# An antibody Fv against an AtuA-like ferredoxin-fold protein

A helical tyrosine is the landmark of this site on the target, an AtuA-like ferredoxin-fold domain-containing protein. Loops from both chains of an antibody Fv gather around it. Every structure and outcome described here is computed, not measured.

Target sequence: MSDVLLCDYAHARAGDKGNILSVAVFAYDPEHYAWLARELTVERVAGCLAHRRIGTVRRFELPNLSGLNFVVENALEGGVNASPGIDRHGKSLSYALLDLRLPAPS

Starting design: VH: EVQLLESGGDLIQPGGSLRLSCAASGVTLSDYAMSWVRQAPGKGLEWVSIILLGGNAKYADSVKGRFTISRDNSKNTLYLQMHSLRAEDTAVYYCARTLDGNELDVWGKGTTVTVSS VL: DIVMTQSPSFLSASVGDRVTITCRASQGIQNLLAWYQQKPGKAPKLLIQAASTLQSGVPSRFSGSGSGTEFTLTISSLQPEDFATYYCQQSIKIRLTFGQGTKVEIK

Predicted complex (target, then binder):
């Protein structure tokens, strides 16, 4: 199976509240939602963010929007102002997810 | 304060090569997606390229195969390597920070590339 | 690529006028549209994201609306410093596209 970049199939937005980051990912085409939900797992997202000493990653499905919302605890270690490798509000983390390679949709 | 400063624009003949630089201060470039946008004299804005956090890049069809976006994290600098330049590549080239939602919230001052015989 | 079409391309108005600029997308982009202002000789400046959210420091006379394929930028009472060219940009796809621009001149 050939891999594809997530950015070719979805768009994403990040937000934060204290040390909690949310990242929503939406398939461009509703026909790809099932593929997105199958392939973009909590494990893949946690692996993408492993360098941040993150806590729990939880996933919520938004099928009416063809999207997934990930809630990531401790993504902004020590709060918003203590995250030296990523912007203070986590606004760039969506592009980290969008750079993931996933098995191509059927 | 985030500042972006482009350099490397020049007058060059068709078929030539040129490398543009975008030096950043007040921000770590590797933390963001970064784009190049150009504007031909008297014309509108045209997106040229983006580089993602993992280094994958996308290009406008008009430059694909001729231009390469890259960055050097040790110098906190974004580059646009341009080959096989054409008259229609004549423009002011801006680098810009690209946030989630694909908005361009910080722009440099621009550097001018002129491709002419 | 998603084609963005602005109208009008050129607009002349008096100080105090209400000005409306329209942007149409060739396919649905939800509310993921940005507006930029560019003054002569300067880089563009982000005004509005997500169709209607004003950037910090942007005067409240600027507003945006729309979703799907139709969007508007409104200046409720045009000021002399609003002489500029305005661009819309779809922000749904990573391969960005801009409208052709609307030049606003003060009479």
């Amino acid at each position: 199976m050939s891999d594809v970049l997530l950015c070719d199939y979805a768009h994403a937005r990040a937000g934060d509240k204290g040390n909690i980051l949310s990242v929503a990912v939406f398939a461009y085409d509703p026909e790809h939602y099932a593929w997105l939900a199958r392939e973009l797992t909590v494990e893949r997202v946690a692996g993408c963010l492993a360098h941040r000493r993150i806590g729990t990653v939880r996933r919520f499905e938004l099928p009416n929007l063809s999207g997934l919302n990930f809630v990531v605890e401790n993504a902004l270690e020590g709060g918003v102002n203590a995250s030296p490798g990523i912007d203070r509000h986590g606004k760039s983390l969506s592009y980290a997810l969008l750079d993931l390679r996933l098995p191509a949709p059927s | 304060e985030v500042q972006l400063l482009e350099s490397g624009g020049d007058l060059i003949q068709p078929g030539g090569s040129l490398r543009l630089s975008c030096a950043a201060s007040g921000v770590t470039l590797s933390d963001y997606a970064m784009s190049w946008v150009r504007q031909a004299p008297g014309k509108g804005l045209e997106w040229v390229s983006i580089i993602l956090l993992g280094g994958n890049a996308k290009y406008a069809d008009s430059v694909k195969g001729r231009f390469t976006i890259s960055r050097d994290n040790s110098k906190n600098t974004l580059y646009l390597q341009m080959h096989s330049l054409r008259a229609e590549d004549t423009a002011v080239y801006y680098c810009a920070r690209t946030l989630d939602g694909n908005e361009l919230d910080v722009w440099g001052k621009g550097t001018t590339v002129t491709v002419s015989s | 690529d998603i084609v963005m079409t602005q109208s009008p391309s050129f607009l002349s108005a008096s100080v105090g006028d209400r000005v409306t600029i329209t942007c149409r997308a060739s396919q649905g982009i939800q509310n993921l549209l940005a507006w930029y202002q560019q003054k002569p000789g300067k880089a563009p400046k982000l005004l509005i994201q997500a169709a209607s959210t004003l950037q910090s420091g942007v005067p409240s006379r600027f507003s945006g609306s729309g979703s799907g394929t139709e969007f508007t930028l409104t200046i409720s009472s045009l000021q002399p410093e609003d002489f500029a060219t305005y661009y819309c940009q779809q922000s749904i796809k990573i391969r960005l596209t801009f409208g052709q621009g609307t030049k606003v001149e003060i009479k």

Numbering runs sequentially along each chain, not by an antibody convention. The tyrosine, target Y95, meets heavy-chain A33, L52, L53, T98, L99 and N102, and light-chain I94. CDR-H2 also reaches target D99, CDR-H3 engages target R13 and K91, and CDR-L3 lies against target H11 and Y28. Each candidate is compared with the baseline, the best design up to that point.

## Heavy-chain loops near target D99 and R13

The first candidate swaps G to I at heavy-chain position 54, where the glycine backbone hydrogen-bonds to target D99. Introducing isoleucine is predicted to leave binding about the same. The bond survives, the side chain rests against D99, and heavy-chain L53 gains a backbone bond to it. There seems to be room here, but filling it with hydrocarbon earns little, and the baseline stands.

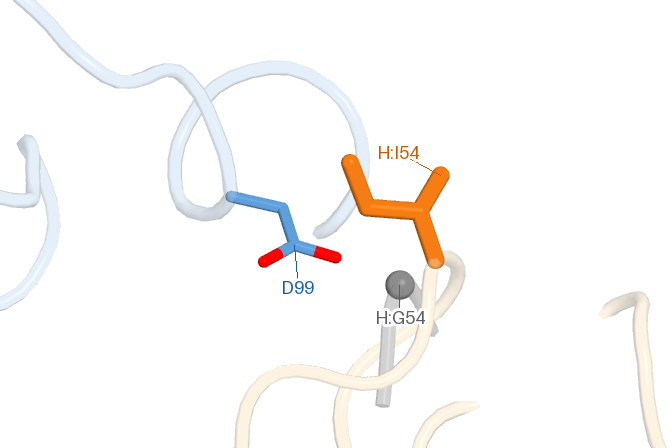
Heavy-chain G54I beside target D99, with the old side chain gray, the new one orange and target residues blue. Each close-up shows one of several predicted models, with close polar atoms joined by dashes; only those that persist from model to model count as bonds in the text.

The next candidate pairs D to E at heavy-chain position 100 with S to D at light-chain position 91. The aspartate lies against target R13 and K91 and hydrogen-bonds to the backbones of A14 and K91, while the serine only grazes R13. Predicted affinity falls far below the baseline. No reliable pose emerges, and the cost of the longer acid cannot be separated from that of the added charge.

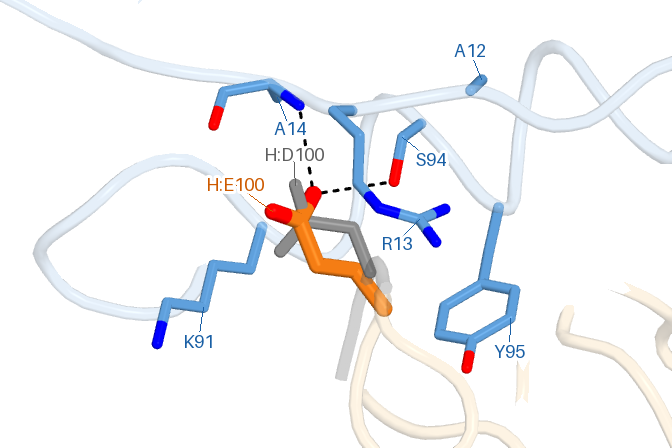
Heavy-chain D100E with target A12, R13, A14, K91, S94 and Y95.

Heavy-chain G101 brushes target A12 and R13. For the variant with G to T at this position, computed affinity declines sharply. The model cannot place the binder with confidence. A branched side chain may crowd the target's strand, or CDR-H3 may need a backbone shape that glycine allows.

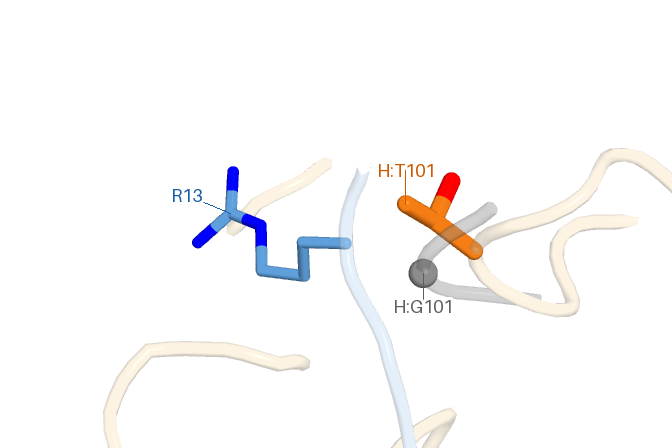
Heavy-chain G101T beside target R13.

## CDR-H2 against the Y95 helix

Heavy-chain L52 nestles against target C7, Y95 and D99. Following a swap of L to N at position 52, the complex is predicted to be much less stable. Its arrangement is uncertain, but a polar amide is plausibly a poor substitute for leucine beside a cysteine and an aromatic ring.

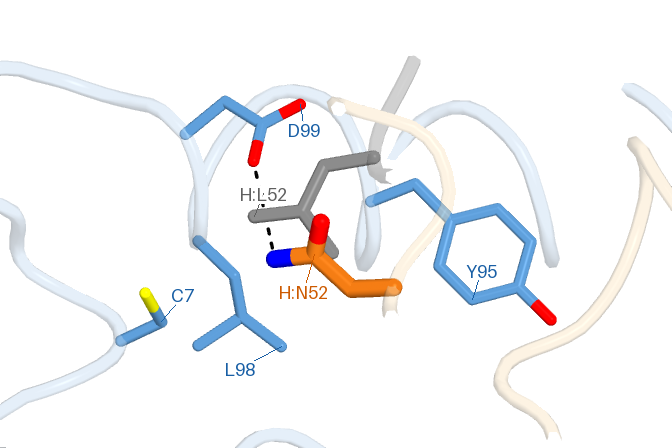
Heavy-chain L52N with target C7, Y95, L98 and D99.

Another candidate changes the same leucine, L to I at heavy-chain position 52, along with L to S at light-chain position 32, which lightly touches target H11 and R13. This variant is expected to bind far less avidly than the baseline. It yields no dependable pose. Isoleucine keeps the hydrophobicity but branches nearer the backbone, so shape may matter, although the serine could equally be responsible.

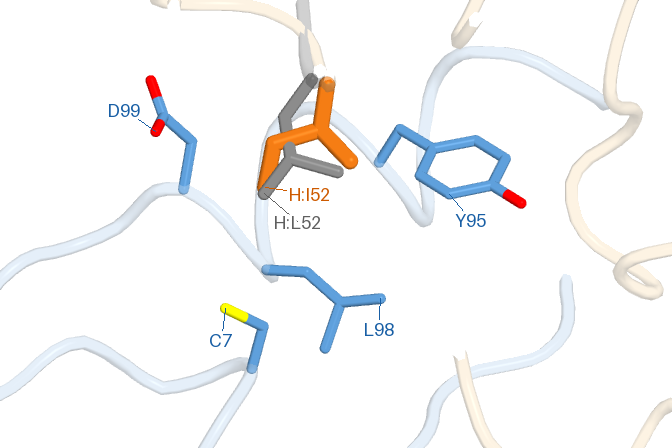
Heavy-chain L52I with target C7, Y95, L98 and D99.

The neighboring leucine lies along target S92, Y95 and A96. With L to I at heavy-chain position 53, the binder is predicted to engage the target less readily. The placement is again unresolved. Since the two residues are isomers, the loss probably reflects how their branching fits the helix or shapes the loop.

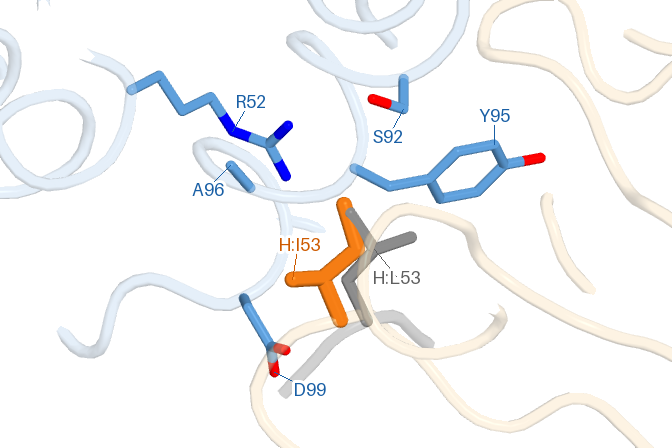
Heavy-chain L53I with target R52, S92, Y95, A96 and D99.

The next swap is G to R at heavy-chain position 54, whose glycine offers target D99 only a backbone hydrogen bond. Introducing arginine is predicted to raise binding. It keeps that bond, lies against D99 and hydrogen-bonds to the backbone of target A96. Isoleucine also touched D99 without benefit, so the bond to A96, perhaps helped by positive charge near the acid, is the likelier explanation. R54 joins the baseline.

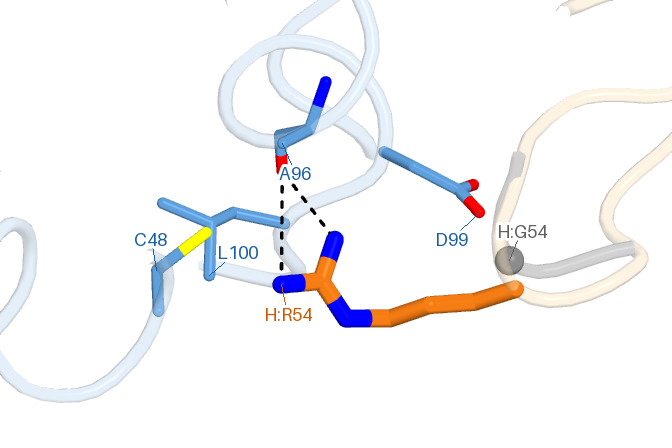
Heavy-chain G54R with target C48, A96, D99 and L100.

In this baseline, heavy-chain L52 contacts target Y95 and D99, and the candidate swaps L to H at that position. Computed affinity shows a steep decline. No trustworthy pose results. Like asparagine, histidine is flat and polar at its end, and the spot appears to prefer leucine's nonpolar shape.

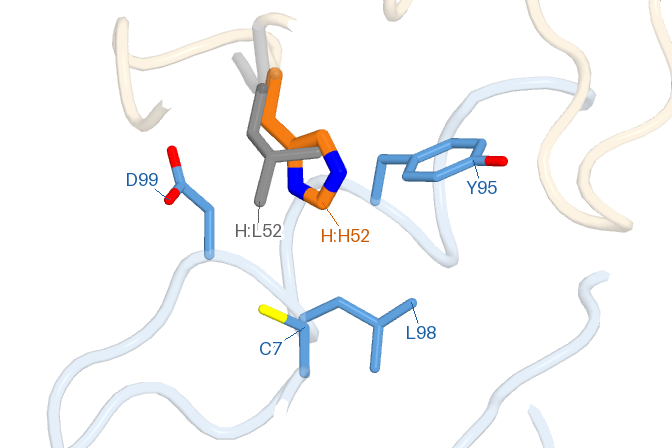
Heavy-chain L52H, laid onto the earlier design's pose, with target C7, Y95, L98 and D99.

## The light chain along target H11 and Y28

Light-chain I92 rests against target H11 and makes a backbone hydrogen bond to Y28. For the variant with I to Y at position 92, predicted affinity improves. The tyrosine keeps both interactions and also lies against Y28, while heavy-chain D100 settles against target S94. A broad ring probably covers the two aromatic target residues better than isoleucine can. Y92 is carried forward alongside R54.

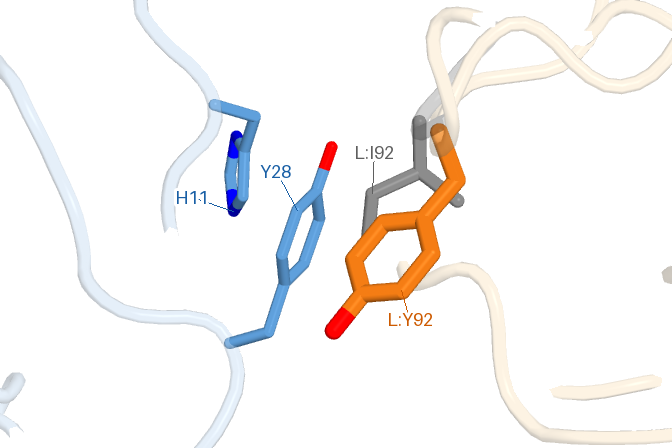
Light-chain I92Y with target H11 and Y28.

Light-chain I94 now touches target C7 and Y95. Following I to V at position 94, the modelled complex is about equally stable. Valine retains C7 but no longer reaches Y95, and heavy-chain D100 loses its packing against S94. These contacts appear dispensable, and the baseline keeps isoleucine.

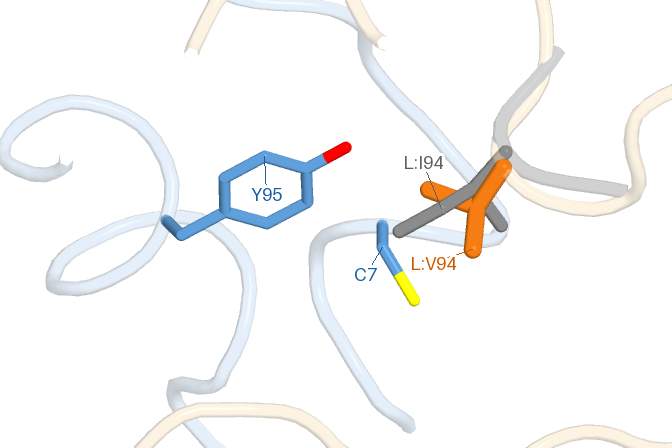
Light-chain I94V with target C7 and Y95.

The next candidate combines I to F at heavy-chain position 50, which skims target Y95, with L to Y at light-chain position 32, which lies against H11. It is predicted to bind less avidly than the baseline. Yet the phenylalanine presses against Y95, the tyrosine touches and hydrogen-bonds to H11, and heavy-chain R54 gains a salt bridge to D99. The contacts do not explain the decline, and neither swap can be singled out.

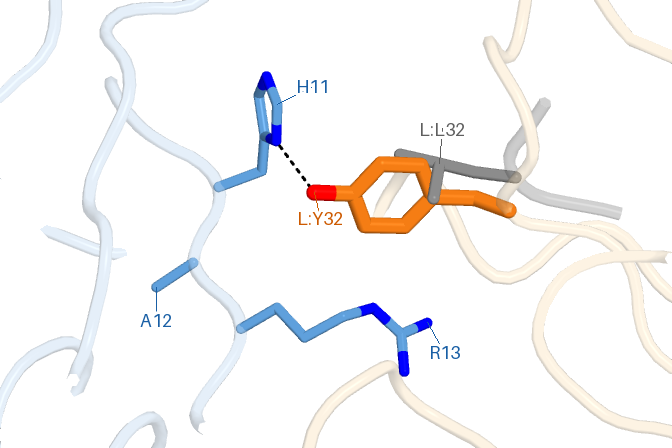
Light-chain L32Y with target H11, A12 and R13.

Light-chain Y92 spans target H11 and Y28, with its backbone bonded to the latter. With Y to S at position 92, the binder is expected to engage the target much less readily. No convincing pose is found. Serine could in principle keep the backbone bond, which suggests that side-chain bulk matters here, supplied adequately by isoleucine and better by tyrosine.

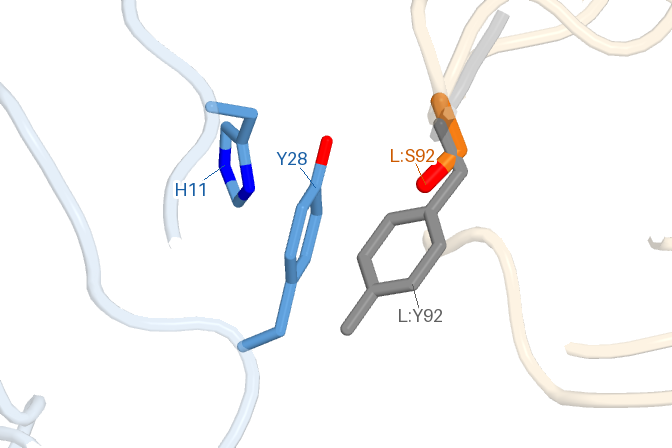
Light-chain Y92S with target H11 and Y28.

## CDR-H3 around target K91

Heavy-chain L99 leans on target K91 and hydrogen-bonds through its backbone to Y95. Introducing L to M at position 99 is predicted to leave binding intact. Methionine preserves both interactions, though heavy-chain D100 loses its packing against S94. The lysine's hydrocarbon stem seems to accept either nonpolar partner, and the baseline is unchanged.

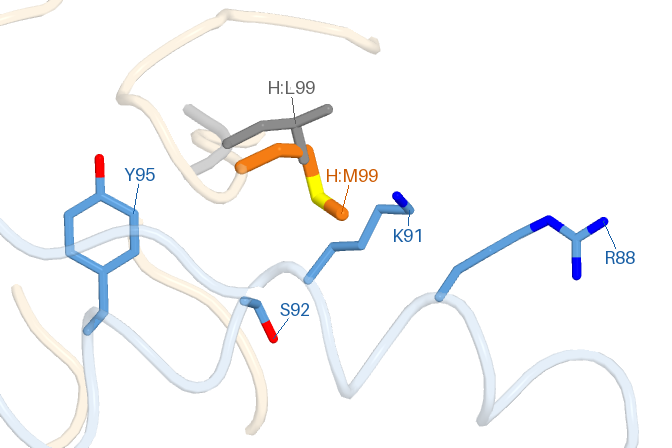
Heavy-chain L99M with target R88, K91, S92 and Y95.

The next candidate joins D to L at heavy-chain position 100 with Y to Q at light-chain position 92. The aspartate sits among target A14, K91, S92 and S94, hydrogen-bonding to all but S92, and the tyrosine covers H11 and Y28. Predicted affinity drops far below the baseline. The pose is undetermined. Leucine cannot form side-chain hydrogen bonds and glutamine lacks the ring, so either loss could be the cause.

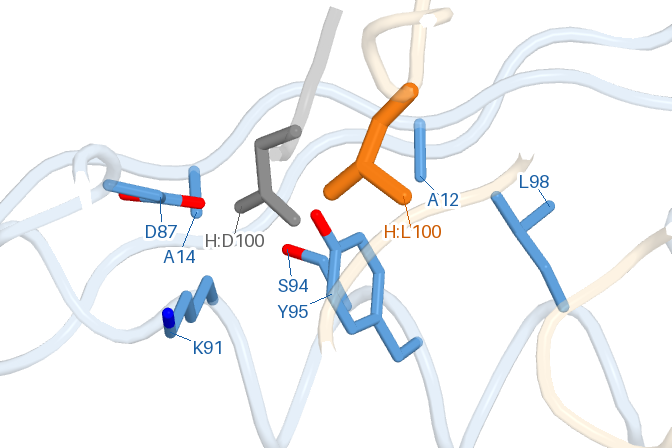
Heavy-chain D100L with target A12, A14, D87, K91, S94, Y95 and L98.

Another pairs T to S at heavy-chain position 98, which touches target Y95, with D to E at heavy-chain position 100, in that same polar niche. For this variant, computed affinity holds steady. Serine still meets Y95, and glutamate contacts A14, K91 and S94, but keeps only the hydrogen bond to S94. Heavy-chain Y32 loses target S92, and light-chain I94 loses C7. Glutamate is thus tolerable in this setting, which casts suspicion on light-chain S91D in the earlier pair, although the baselines differ. Neither swap is retained.

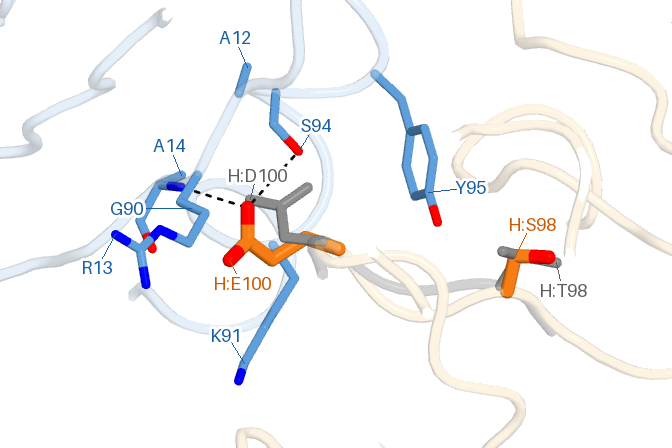
Heavy-chain D100E and T98S with target A12, R13, A14, G90, K91, S94 and Y95.

A further candidate swaps L to V at heavy-chain position 99, which contacts target K91 and Y95, and L to Q at light-chain position 32, which rests against H11. Following these swaps, the complex is predicted to be more stable. Valine stays against K91 without the backbone bond to Y95, and glutamine trades H11 for a hydrogen bond to target R13. Heavy-chain D105 gains a salt bridge to K91, although heavy-chain R97 brings a like charge close to that lysine and D100 loses its packing against S94. The new polar contacts may outweigh these costs, but neither swap alone can take the credit. Both enter the baseline.

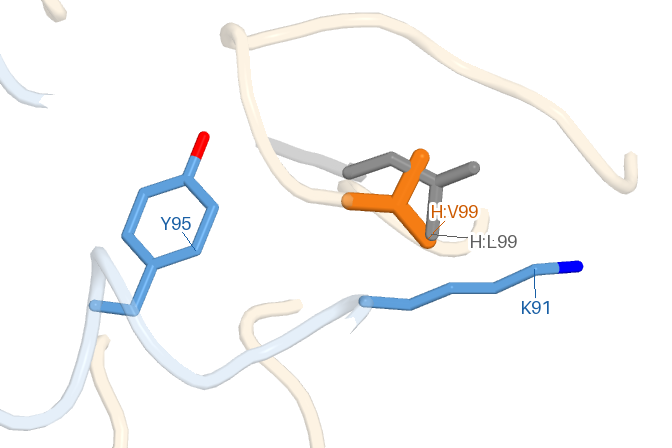
Heavy-chain L99V with target K91 and Y95.

## The interface as a whole

The best design carries heavy-chain G54R and L99V with light-chain L32Q and I92Y. It is predicted to bind far better than the starting design, with moderate confidence in the modelled interface.

Final design: VH: EVQLLESGGDLIQPGGSLRLSCAASGVTLSDYAMSWVRQAPGKGLEWVSIILLRGNAKYADSVKGRFTISRDNSKNTLYLQMHSLRAEDTAVYYCARTVDGNELDVWGKGTTVTVSS VL: DIVMTQSPSFLSASVGDRVTITCRASQGIQNQLAWYQQKPGKAPKLLIQAASTLQSGVPSRFSGSGSGTEFTLTISSLQPEDFATYYCQQSYKIRLTFGQGTKVEIK

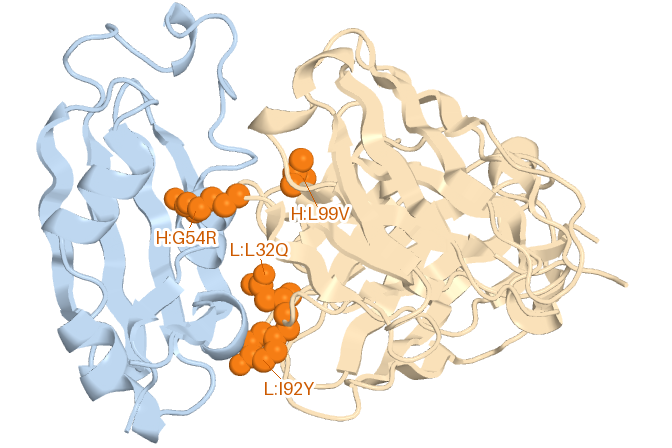
The final complex, with the target pale blue, the binder pale orange and side chains that differ from the start as orange spheres.

## What the target asks of a binder

Along the target helix bearing Y95 and D99, the predictions favor leucines at heavy-chain positions 52 and 53, and an arginine at 54 that reaches the backbone of A96. Across target H11 and Y28, they favor a large aromatic side chain at light-chain position 92.

Near target R13, K91 and S94, the favored arrangement has an acid at heavy-chain position 100 and glycine at 101. Heavy-chain position 99 accepts several nonpolar residues, and valine there together with glutamine at light-chain position 32 does best. Light-chain position 94 tolerates a slightly smaller hydrophobe.

The predictions argue against polar residues at heavy-chain position 52, isoleucine at 53, threonine at 101 and serine at light-chain position 92. They also disfavor combining aromatic rings at heavy-chain position 50 and light-chain position 32, even though those rings add contacts.